The target is a VOC family protein from Actinomycetota, possibly a single domain of it. Its site combines β-strands with neighbouring loops, and the binder is an antibody Fv.

Target sequence: MLKIQCITIDCHNPIALAQFWAQALGWKVGDGATDTEAYIEKNLSAANVDGYPDLLFIKTPDAKISKNRVHVDLRPANQLEEVRRLEEIGATQIEIGQSDDSDTTWIVMADPEGNEFCVLKALG

Starting design: VH: QVQLVQSGAEVKKPGASVKVSCKAFGYTFKYYYIHWVRQAPGQGLEWVGWIFFKDGDTNYAQKFQGRVTMTRDTSISTAYMELSRLRSDDTAVYYCARQLHAHVPSFIWGQGTMVTVSS VL: DIQMTQSPSSVSASVGDRVTIACRASESILNDLNWYQQRPGKAPQLLIYAADNLESGVPSRFSGSGSGTDFTLTINSLQPEDFATYYCQQLFSTPLTFGGGTKLEIK

The predicted pose of the binder on its target:
């Protein structure tokens, strides 16, 4: 039986990317980050067991050359407010072939290193 | 550079317990394994188990299951191995070794801790 | 458990010789094999990781090869400091078992 220990994101600047995602999610950058590795964690309370894996950021010389095939979907309280906030901390809205369907309710964004993610509509 | 420093030698009687410490200096990142490996006098290396330093998850060799407990204290970068119900054949040097997570396969070893079990 | 069989258990050689040490796994471990050197009275030190990758600071006279079940450590042109005991270890499946060791002695 496997356990998800963390989700690893290969990147060029682990500290900067960890800081972006910590701000995006309201998580903490873990102690001891260096220019080659960083991580973020959701909750420091010893009593809180919520099942969210940490994000680990590992330096790579490799460039991103195409759309990522894995991304996160993020649920906001207010979609447009969060999109604006994410842009203020370094994300951008992007077009990568998502549907033009009038029922499309998510917004595709890229983090500062171009990794795609979605900001969903708030659940009513 | 990173250095693992272990606690000093121990002399114990059969039936007692021993707790060996392994403190990491020069490194506070928590995404790594601490392995414990022992070596009886004149014998080869035997893997005891590992602890993942970030979350404290453990894996023990079946031979030690029920007698070994591995813990860590992230605030002082220290891992511990406790072995209970000691027998004379537990006499060995106990090493800790750090394996970095993911893309860095390097192993760094502590100096070893001699545990002698004699009546 | 995966058993690791090391051969020979000891070898006598002279400075300048080429030595080959074998390690066999009881089942496939892909390339998840490390080689360690242990000098008398010292902790083991990593030489080779993932079957054939040289650890930083290890002399190029050391090399590893193999995959699956059969692995080899080769030492070209032995130096006086190479007389030690060598261990393989599989890291594919817990328990992370070691070979029995190969003691390399001066002839």
């Amino acid at each position: 039986m496997l356990k998800i220990q963390c989700i690893t994101i290969d990147c060029h600047n682990p500290i900067a990317l960890a800081q972006f995602w910590a701000q995006a999610l309201g998580w903490k950058v873990g102690d001891g980050a260096t220019d080659t590795e960083a991580y973020i964690e959701k909750n420091l309370s010893a009593a809180n067991v919520d099942g969210y894996p940490d994000l680990l950021f590992i330096k790579t010389p490799d460039a991103k050359i195409s759309k990522n095939r894995v991304h996160v979907d993020l649920r906001p309280a207010n979609q447009l407010e969060e999109v604006r906030r994410l842009e203020e901390i370094g994300a951008t809205q992007i077009e990568i072939g998502q549907s033009d369907d009038s029922d499309t309710t998510w917004i595709v964004m890229a983090d500062p290193e171009g990794n795609e993610f979605c900001v969903l509509k708030a659940l009513g | 550079q990173v250095q693992l420093v272990q606690s000093g030698a121990e002399v114990k009687k059969p039936g007692a317990s021993v707790k060996v410490s392994c403190k990491a200096f020069g490194y506070t990142f928590k995404y790594y394994y601490i392995h414990w490996v022992r070596q009886a006098p004149g014998q080869g290396l035997e893997w005891v188990g590992w602890i993942f330093f970030k979350d404290g998850d453990t894996n023990y060799a079946q031979k030690f299951q029920g007698r070994v407990t591995m813990t860590r204290d992230t605030s002082i970068s220290t891992a511990y191995m406790e072995l209970s119900r000691l027998r004379s054949d537990d006499t060995a040097v106990y090493y800790c070794a750090r394996q970095l997570h993911a893309h860095v396969p390097s192993f760094i070893w502590g100096q070893g801790t001699m545990v002698t079990v004699s009546s | 458990d995966i058993q690791m069989t090391q051969s020979p258990s000891s070898v006598s050689a002279s400075v300048g010789d080429r030595v080959t040490i074998a390690c066999r796994a009881s089942e496939s471990i892909l390339n998840d094999l490390n080689w360690y050197q242990q000098r008398p009275g010292k902790a083991p030190q990593l030489l080779i990781y993932a079957a054939d990758n040289l650890e930083s600071g290890v002399p190029s006279r050391f090399s590893g090869s193999g995959s699956g079940t059969d692995f080899t450590l080769t030492i070209n042109s032995l130096q006086p400091e190479d007389f030690a005991t060598y261990y393989c270890q599989q890291l594919f499946s817990t328990p992370l078992t070691f070979g029995g060791g190969t003691k390399l002695e001066i002839k």

All structures and binding effects here are computed, not measured. Binder residues are marked VH or VL and numbered sequentially along each chain; unmarked residues are the target's. Each mutant is made from and compared with the reference, the best design so far.

## Mutant 1

VH Lys30 grazes Tyr39, while VL Thr94 makes no lasting contact. How does VH p.Lys30Pro + VL p.Thr94Ala stack up against the starting design?

Prediction: Ahead of it, becoming the reference. VH Pro30 rests against Tyr39 and may stiffen CDR-H1. VL Ala94 stays unengaged, though neither mutation is tested alone.

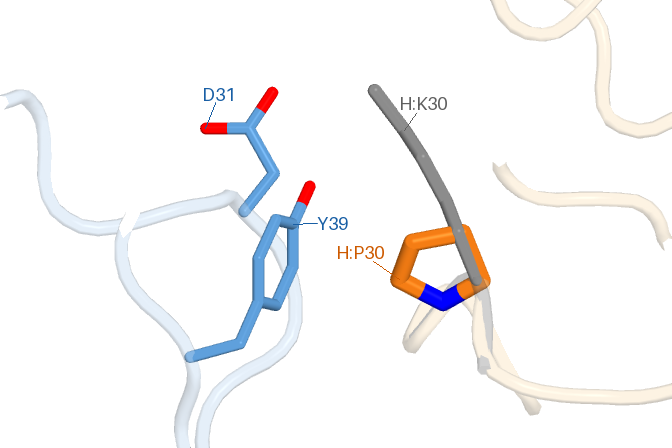
VH p.Lys30Pro near Asp31 and Tyr39, with the old side chain gray, the new orange and target residues blue. Dashes in these pictures mark polar contacts in a single prediction; the text follows the consensus of the predictions, so the two can differ.

## Mutant 2

VH Tyr27 hydrogen-bonds to Glu37; VH Phe29 lies across Gly32, Ala33, Glu37, Ala38, Tyr39 and Leu56. Is VH p.Tyr27His + p.Phe29Arg a weaker or stronger partner?

Prediction: Much weaker, it appears, with no reliable binding arrangement. Burying arginine's charge on a largely nonpolar patch may be costly.

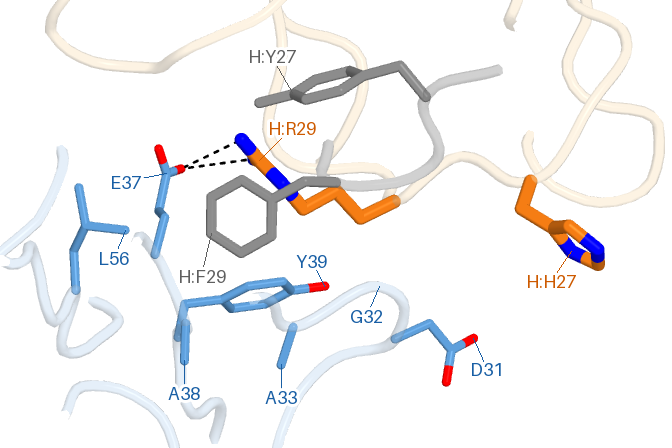
VH p.Tyr27His + p.Phe29Arg near Gly32, Glu37 and Tyr39.

## Mutant 3

Besides those two aromatics, the reference has VH Lys54, which touches Tyr39 and forms salt bridges with Glu41 and Asp54. Does VH p.Tyr27Met + p.Phe29Ile + p.Lys54Arg impair binding?

Prediction: No, it improves binding, and all three carry forward. VH Met27 trades the Glu37 bond for contact with Gly32. VH Ile29 fits against Gly32, Glu37, Ala38 and Tyr39, adding a backbone-to-backbone hydrogen bond with Gly32.

VH Arg54 keeps lysine's contacts, reaches Ala46 and Ala47, and hydrogen-bonds to the backbones of Asn43, Leu44 and Ala46. VH Asp55 also engages Gln5 and Ala46. Arginine's extra hydrogen-bond donors plausibly suit this loop, but the credit cannot be divided.

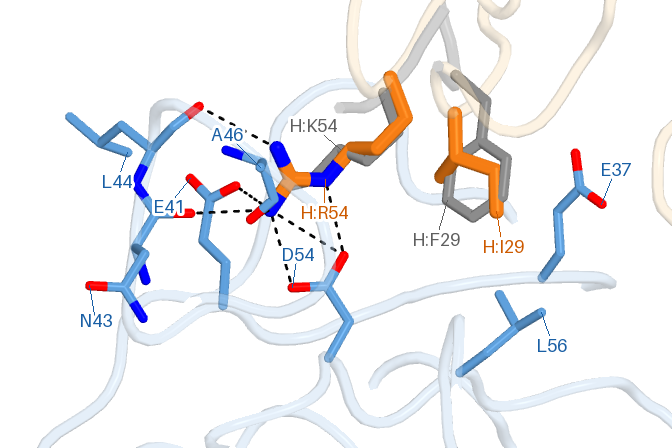
VH p.Phe29Ile + p.Lys54Arg near Glu37, Glu41 and Asp54.

## Mutant 4

VH Tyr31 nestles among Cys6, Tyr39, Asp54 and Leu56, hydrogen-bonding to Asp54. VH Arg54 bridges Glu41 and Asp54, and VH Asp55 bonds to Gln5. How does VH p.Tyr31Glu + p.Arg54His + p.Asp55Pro compare with the reference?

Prediction: Far behind it, without a dependable placement. Adding negative charge and removing positive charge beside Asp54 probably turns attraction into repulsion.

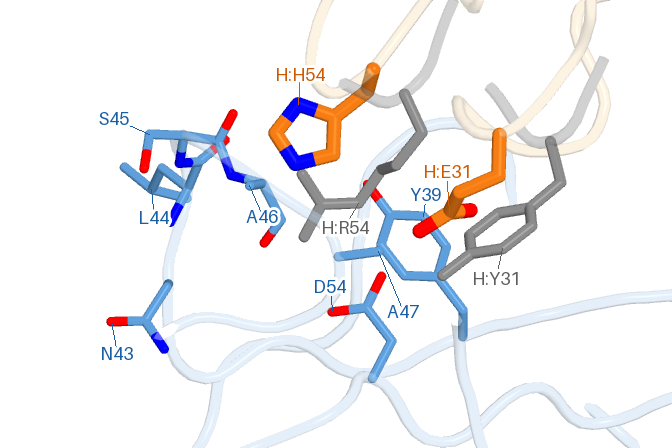
VH p.Tyr31Glu + p.Arg54His, overlaid on the reference pose, near Tyr39 and Asp54.

## Mutant 5

VH Thr28 brushes Asp31, Gly32 and Glu37; VH Tyr31 bonds to Asp54; VH Asp55 meets Gln5 and Ala46. Is VH p.Thr28Arg + p.Tyr31Gly + p.Asp55Thr a weaker or stronger partner?

Prediction: Far weaker, it seems. No convincing complex emerges, perhaps because glycine removes the ring and loosens the loop.

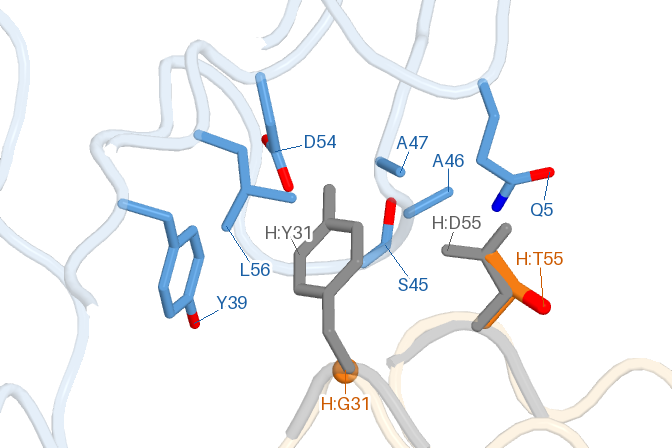
VH p.Tyr31Gly + p.Asp55Thr, overlaid on the reference pose, near Gln5, Tyr39 and Asp54.

## Mutant 6

VH Ile29 bonds to the Gly32 backbone and, like VH Pro30, leans on Tyr39. Does VH p.Ile29Phe + p.Pro30Phe impair binding?

Prediction: Yes, severely, leaving the contacts uncertain. VH Phe29 is accommodated in the starting design, so the second ring, or the pair, may crowd the loop.

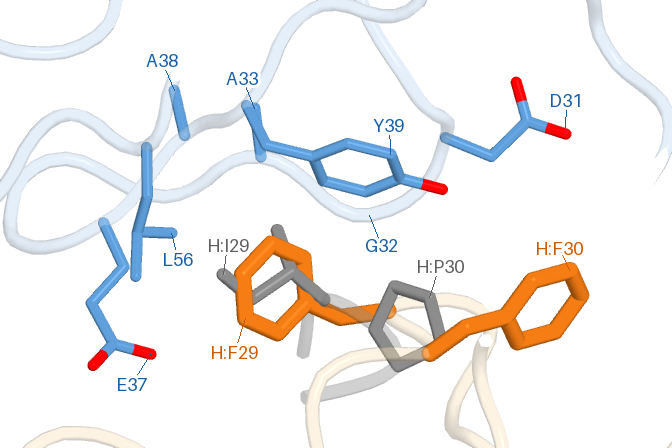
VH p.Ile29Phe + p.Pro30Phe near Gly32 and Tyr39.

## Mutant 7

Neither VH Tyr32 nor VH Ala102 touches the target consistently. How does VH p.Tyr32Lys + p.Ala102Val stack up against the reference?

Prediction: Ahead of it, and both are kept. VH Lys32 forms a salt bridge with Glu37. VH Val102, in CDR-H3, hydrogen-bonds to Glu37 through its backbone and sits against Glu37 and Ile58. These gains seem to outweigh VH Ile29 leaving Ala38 and VH Arg54 losing its bonds to Leu44 and Ala46.

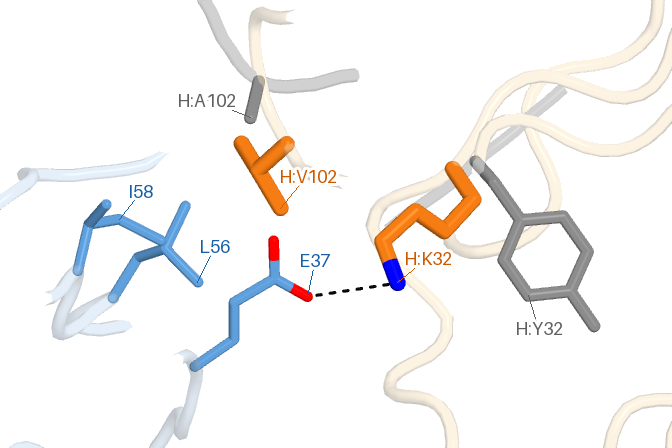
VH p.Tyr32Lys + p.Ala102Val near Glu37, Leu56 and Ile58.

## Mutant 8

VH Pro30 and VH Tyr31 both contact Tyr39, while VH Asp55 now only skims Gln5. Is VH p.Pro30Glu + p.Tyr31His + p.Asp55Pro a weaker or stronger partner?

Prediction: Much weaker, apparently, with no settled orientation. Glutamate may suit this acidic site poorly, and histidine may fall short of Asp54.

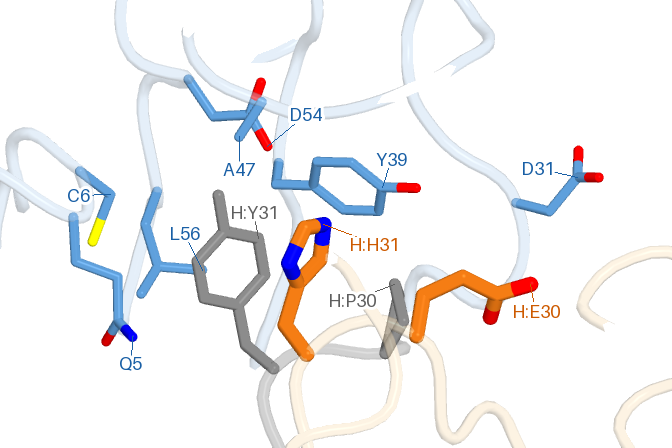
VH p.Pro30Glu + p.Tyr31His, overlaid on the reference pose, near Asp31, Tyr39 and Asp54.

## Mutant 9

VH Pro30 rests on Tyr39, and VH Val102 on Glu37 and Ile58. Does VH p.Pro30Lys + p.Val102Lys impair binding?

Prediction: Yes, greatly, and the interface is unresolved. Since the starting design tolerates VH Lys30, the likelier cause is a long, charged side chain beside nonpolar Ile58.

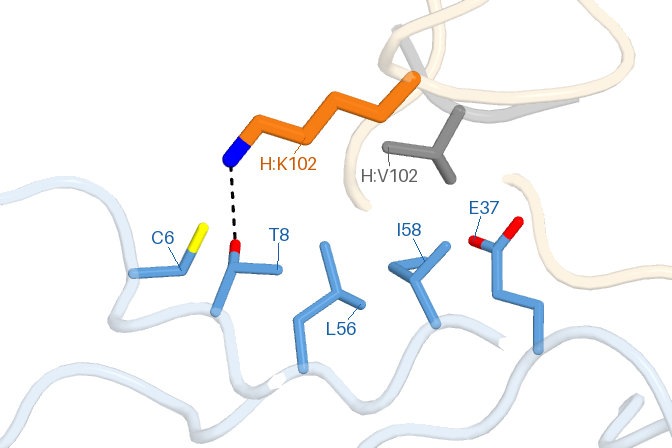
VH p.Val102Lys near Glu37, Leu56 and Ile58.

## Mutant 10

VH Ile29 contacts Gly32, Glu37 and Tyr39; VH Arg54 meets Tyr39, Ala47, Glu41 and Asp54. Where does VH p.Ile29Leu + p.Arg54Lys stand against the reference?

Prediction: Far behind it, with no trustworthy geometry. Hydrophobicity and charge are preserved, suggesting that shape matters at one or both positions.

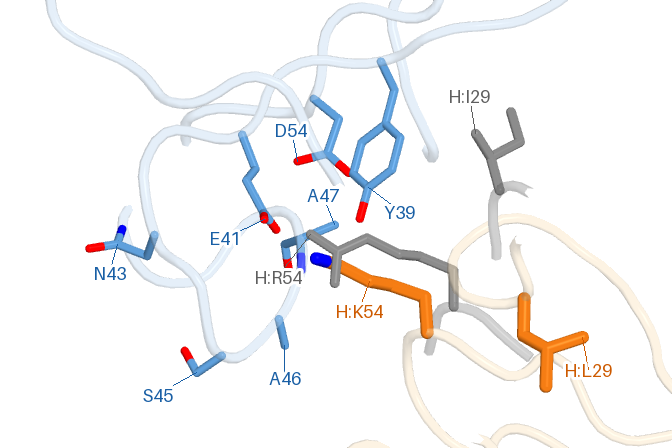
VH p.Ile29Leu + p.Arg54Lys, overlaid on the reference pose, near Tyr39, Glu41 and Asp54.

## Mutant 11

VH Met27 lies against Gly32, and VH Tyr31 against Cys6, Tyr39, Asp54 and Leu56. Is VH p.Met27Phe + p.Tyr31Ile a weaker or stronger partner?

Prediction: Far weaker, it appears, and not clearly docked. Earlier references tolerate a ring at VH position 27, which points toward the lost tyrosine.

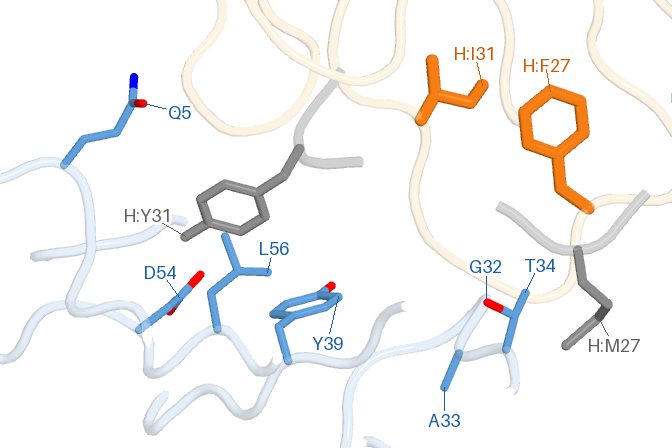
VH p.Met27Phe + p.Tyr31Ile, overlaid on the reference pose, near Gly32, Tyr39 and Asp54.

## Mutant 12

VH Lys32 pairs with Glu37, and VH Arg54 with Glu41 and Asp54. Does VH p.Lys32Tyr + p.Arg54Lys impair binding?

Prediction: Yes, heavily. VH Lys54 keeps both salt bridges but loses Ala47. VH Tyr32 finds no stable partner, and VH Val102 also releases Glu37. VH Ile29 regains Ala38 and VH Asp55 bonds to Lys3 and Gln5, apparently without making up for the lost hold on Glu37.

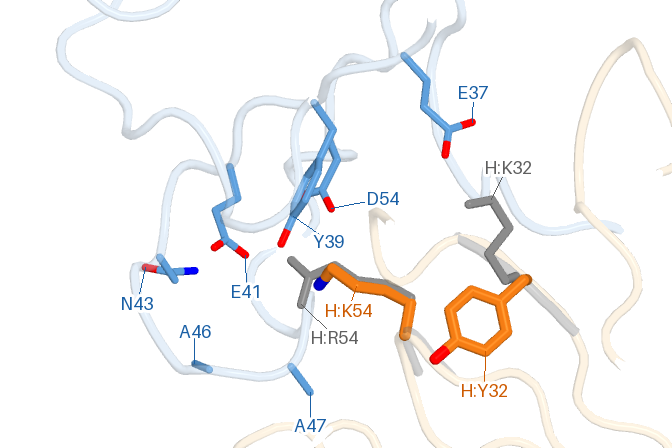
VH p.Lys32Tyr + p.Arg54Lys near Glu37, Glu41 and Asp54.

## Mutant 13

VH Thr28 grazes Asp31 and Gly32, VH Tyr31 bonds to Asp54, and VH Phe52 covers Gln5. How does VH p.Thr28Lys + p.Tyr31Phe + p.Phe52Leu compare with the reference?

Prediction: Far behind it, with its placement in doubt. Phenylalanine lacks a hydroxyl to offer Asp54, although either accompanying mutation could also be responsible.

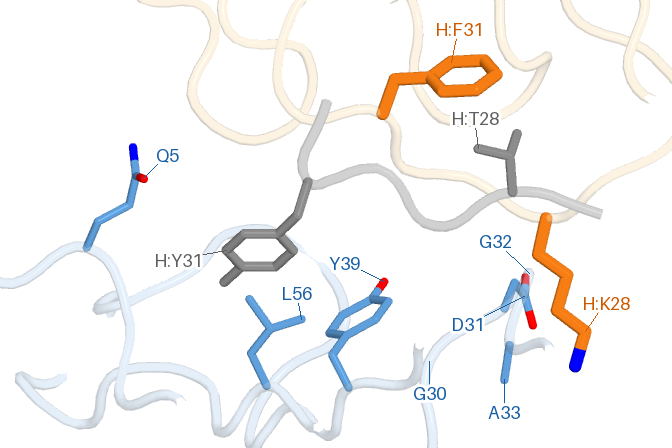
VH p.Thr28Lys + p.Tyr31Phe, overlaid on the reference pose, near Asp31, Gly32 and Tyr39.

## Mutant 14

VH Ile29 and VH Arg54 both touch Tyr39, while VH Val102 meets Glu37 and Ile58. Is VH p.Ile29Leu + p.Arg54Lys + p.Val102Ala a weaker or stronger partner?

Prediction: Much weaker, it seems, with no reliable contacts to explain why. The first two mutations already suffice for a large loss in mutant 10, obscuring alanine's effect.

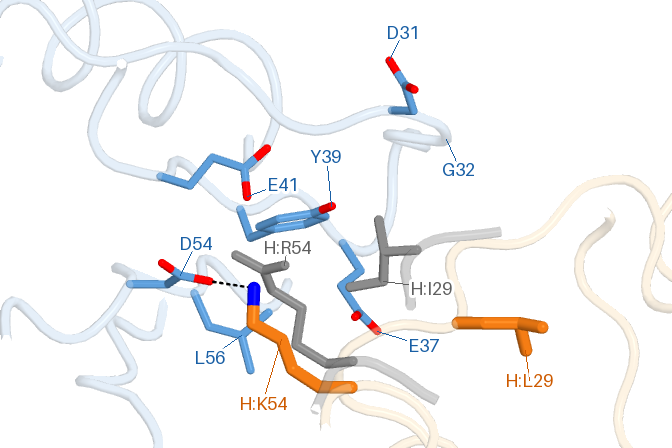
VH p.Ile29Leu + p.Arg54Lys near Gly32, Tyr39 and Glu41.

## Mutant 15

VH Ile29 and VH Tyr31 lie against Tyr39, and VH His103 scarcely reaches Thr8. Does VH p.Ile29Arg + p.Tyr31Leu + p.His103Thr impair binding?

Prediction: Yes, sharply, and no well-defined complex results. Introducing a charge and removing a ring probably disrupts packing around Tyr39.

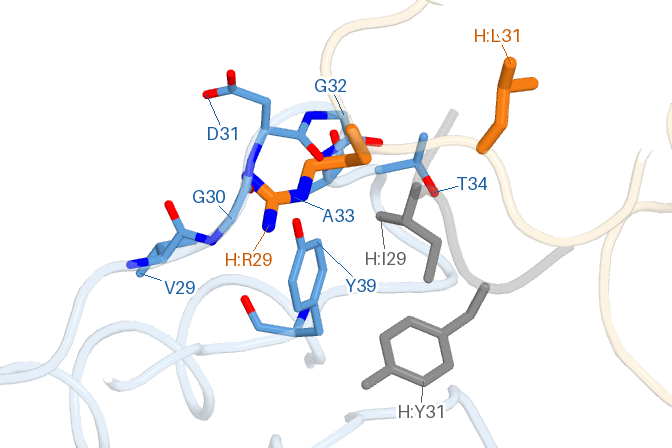
VH p.Ile29Arg + p.Tyr31Leu, overlaid on the reference pose, near Asp31, Gly32 and Tyr39.

## The resulting design

Mutant 7 is the best overall, carrying VH p.Tyr27Met + p.Phe29Ile + p.Lys30Pro + p.Tyr32Lys + p.Lys54Arg + p.Ala102Val and VL p.Thr94Ala. Its predicted binding far exceeds the starting design's, with moderate confidence in the modelled interface.

Final sequence: VH: QVQLVQSGAEVKKPGASVKVSCKAFGMTIPYKYIHWVRQAPGQGLEWVGWIFFRDGDTNYAQKFQGRVTMTRDTSISTAYMELSRLRSDDTAVYYCARQLHVHVPSFIWGQGTMVTVSS VL: DIQMTQSPSSVSASVGDRVTIACRASESILNDLNWYQQRPGKAPQLLIYAADNLESGVPSRFSGSGSGTDFTLTINSLQPEDFATYYCQQLFSAPLTFGGGTKLEIK

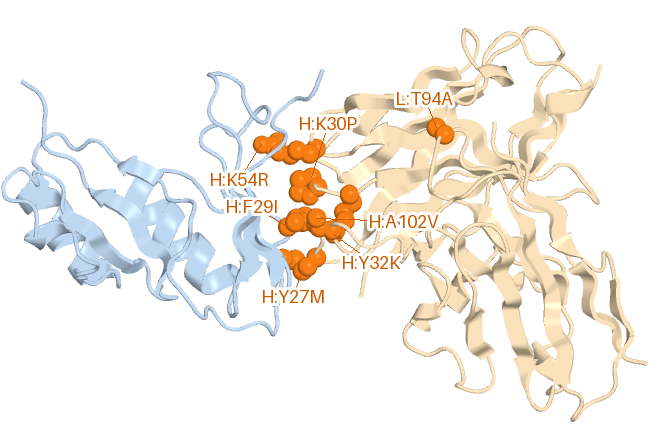
The final complex, target pale blue and binder pale orange, with side chains that differ from the start as orange spheres.

What does this target want? The predictions favor a VH-led interface that packs around Tyr39 and complements the nearby acids. For packing, they favor β-branched VH Ile29, compact VH Pro30 and aromatic VH Tyr31, which also hydrogen-bonds to Asp54. For charge, they favor VH Lys32 at Glu37 and VH Arg54 at Glu41 and Asp54. Nonpolar side chains complete the interface: VH Met27 on Gly32, VH Phe52 on Gln5 and VH Val102 on Ile58.

The predictions argue against replacing VH Tyr31, placing charge at VH positions 29 or 102, putting a bulky ring or an acid at VH position 30, and treating leucine and lysine as stand-ins for VH Ile29 and VH Arg54. Because every mutant combines mutations, each single-position preference remains an inference.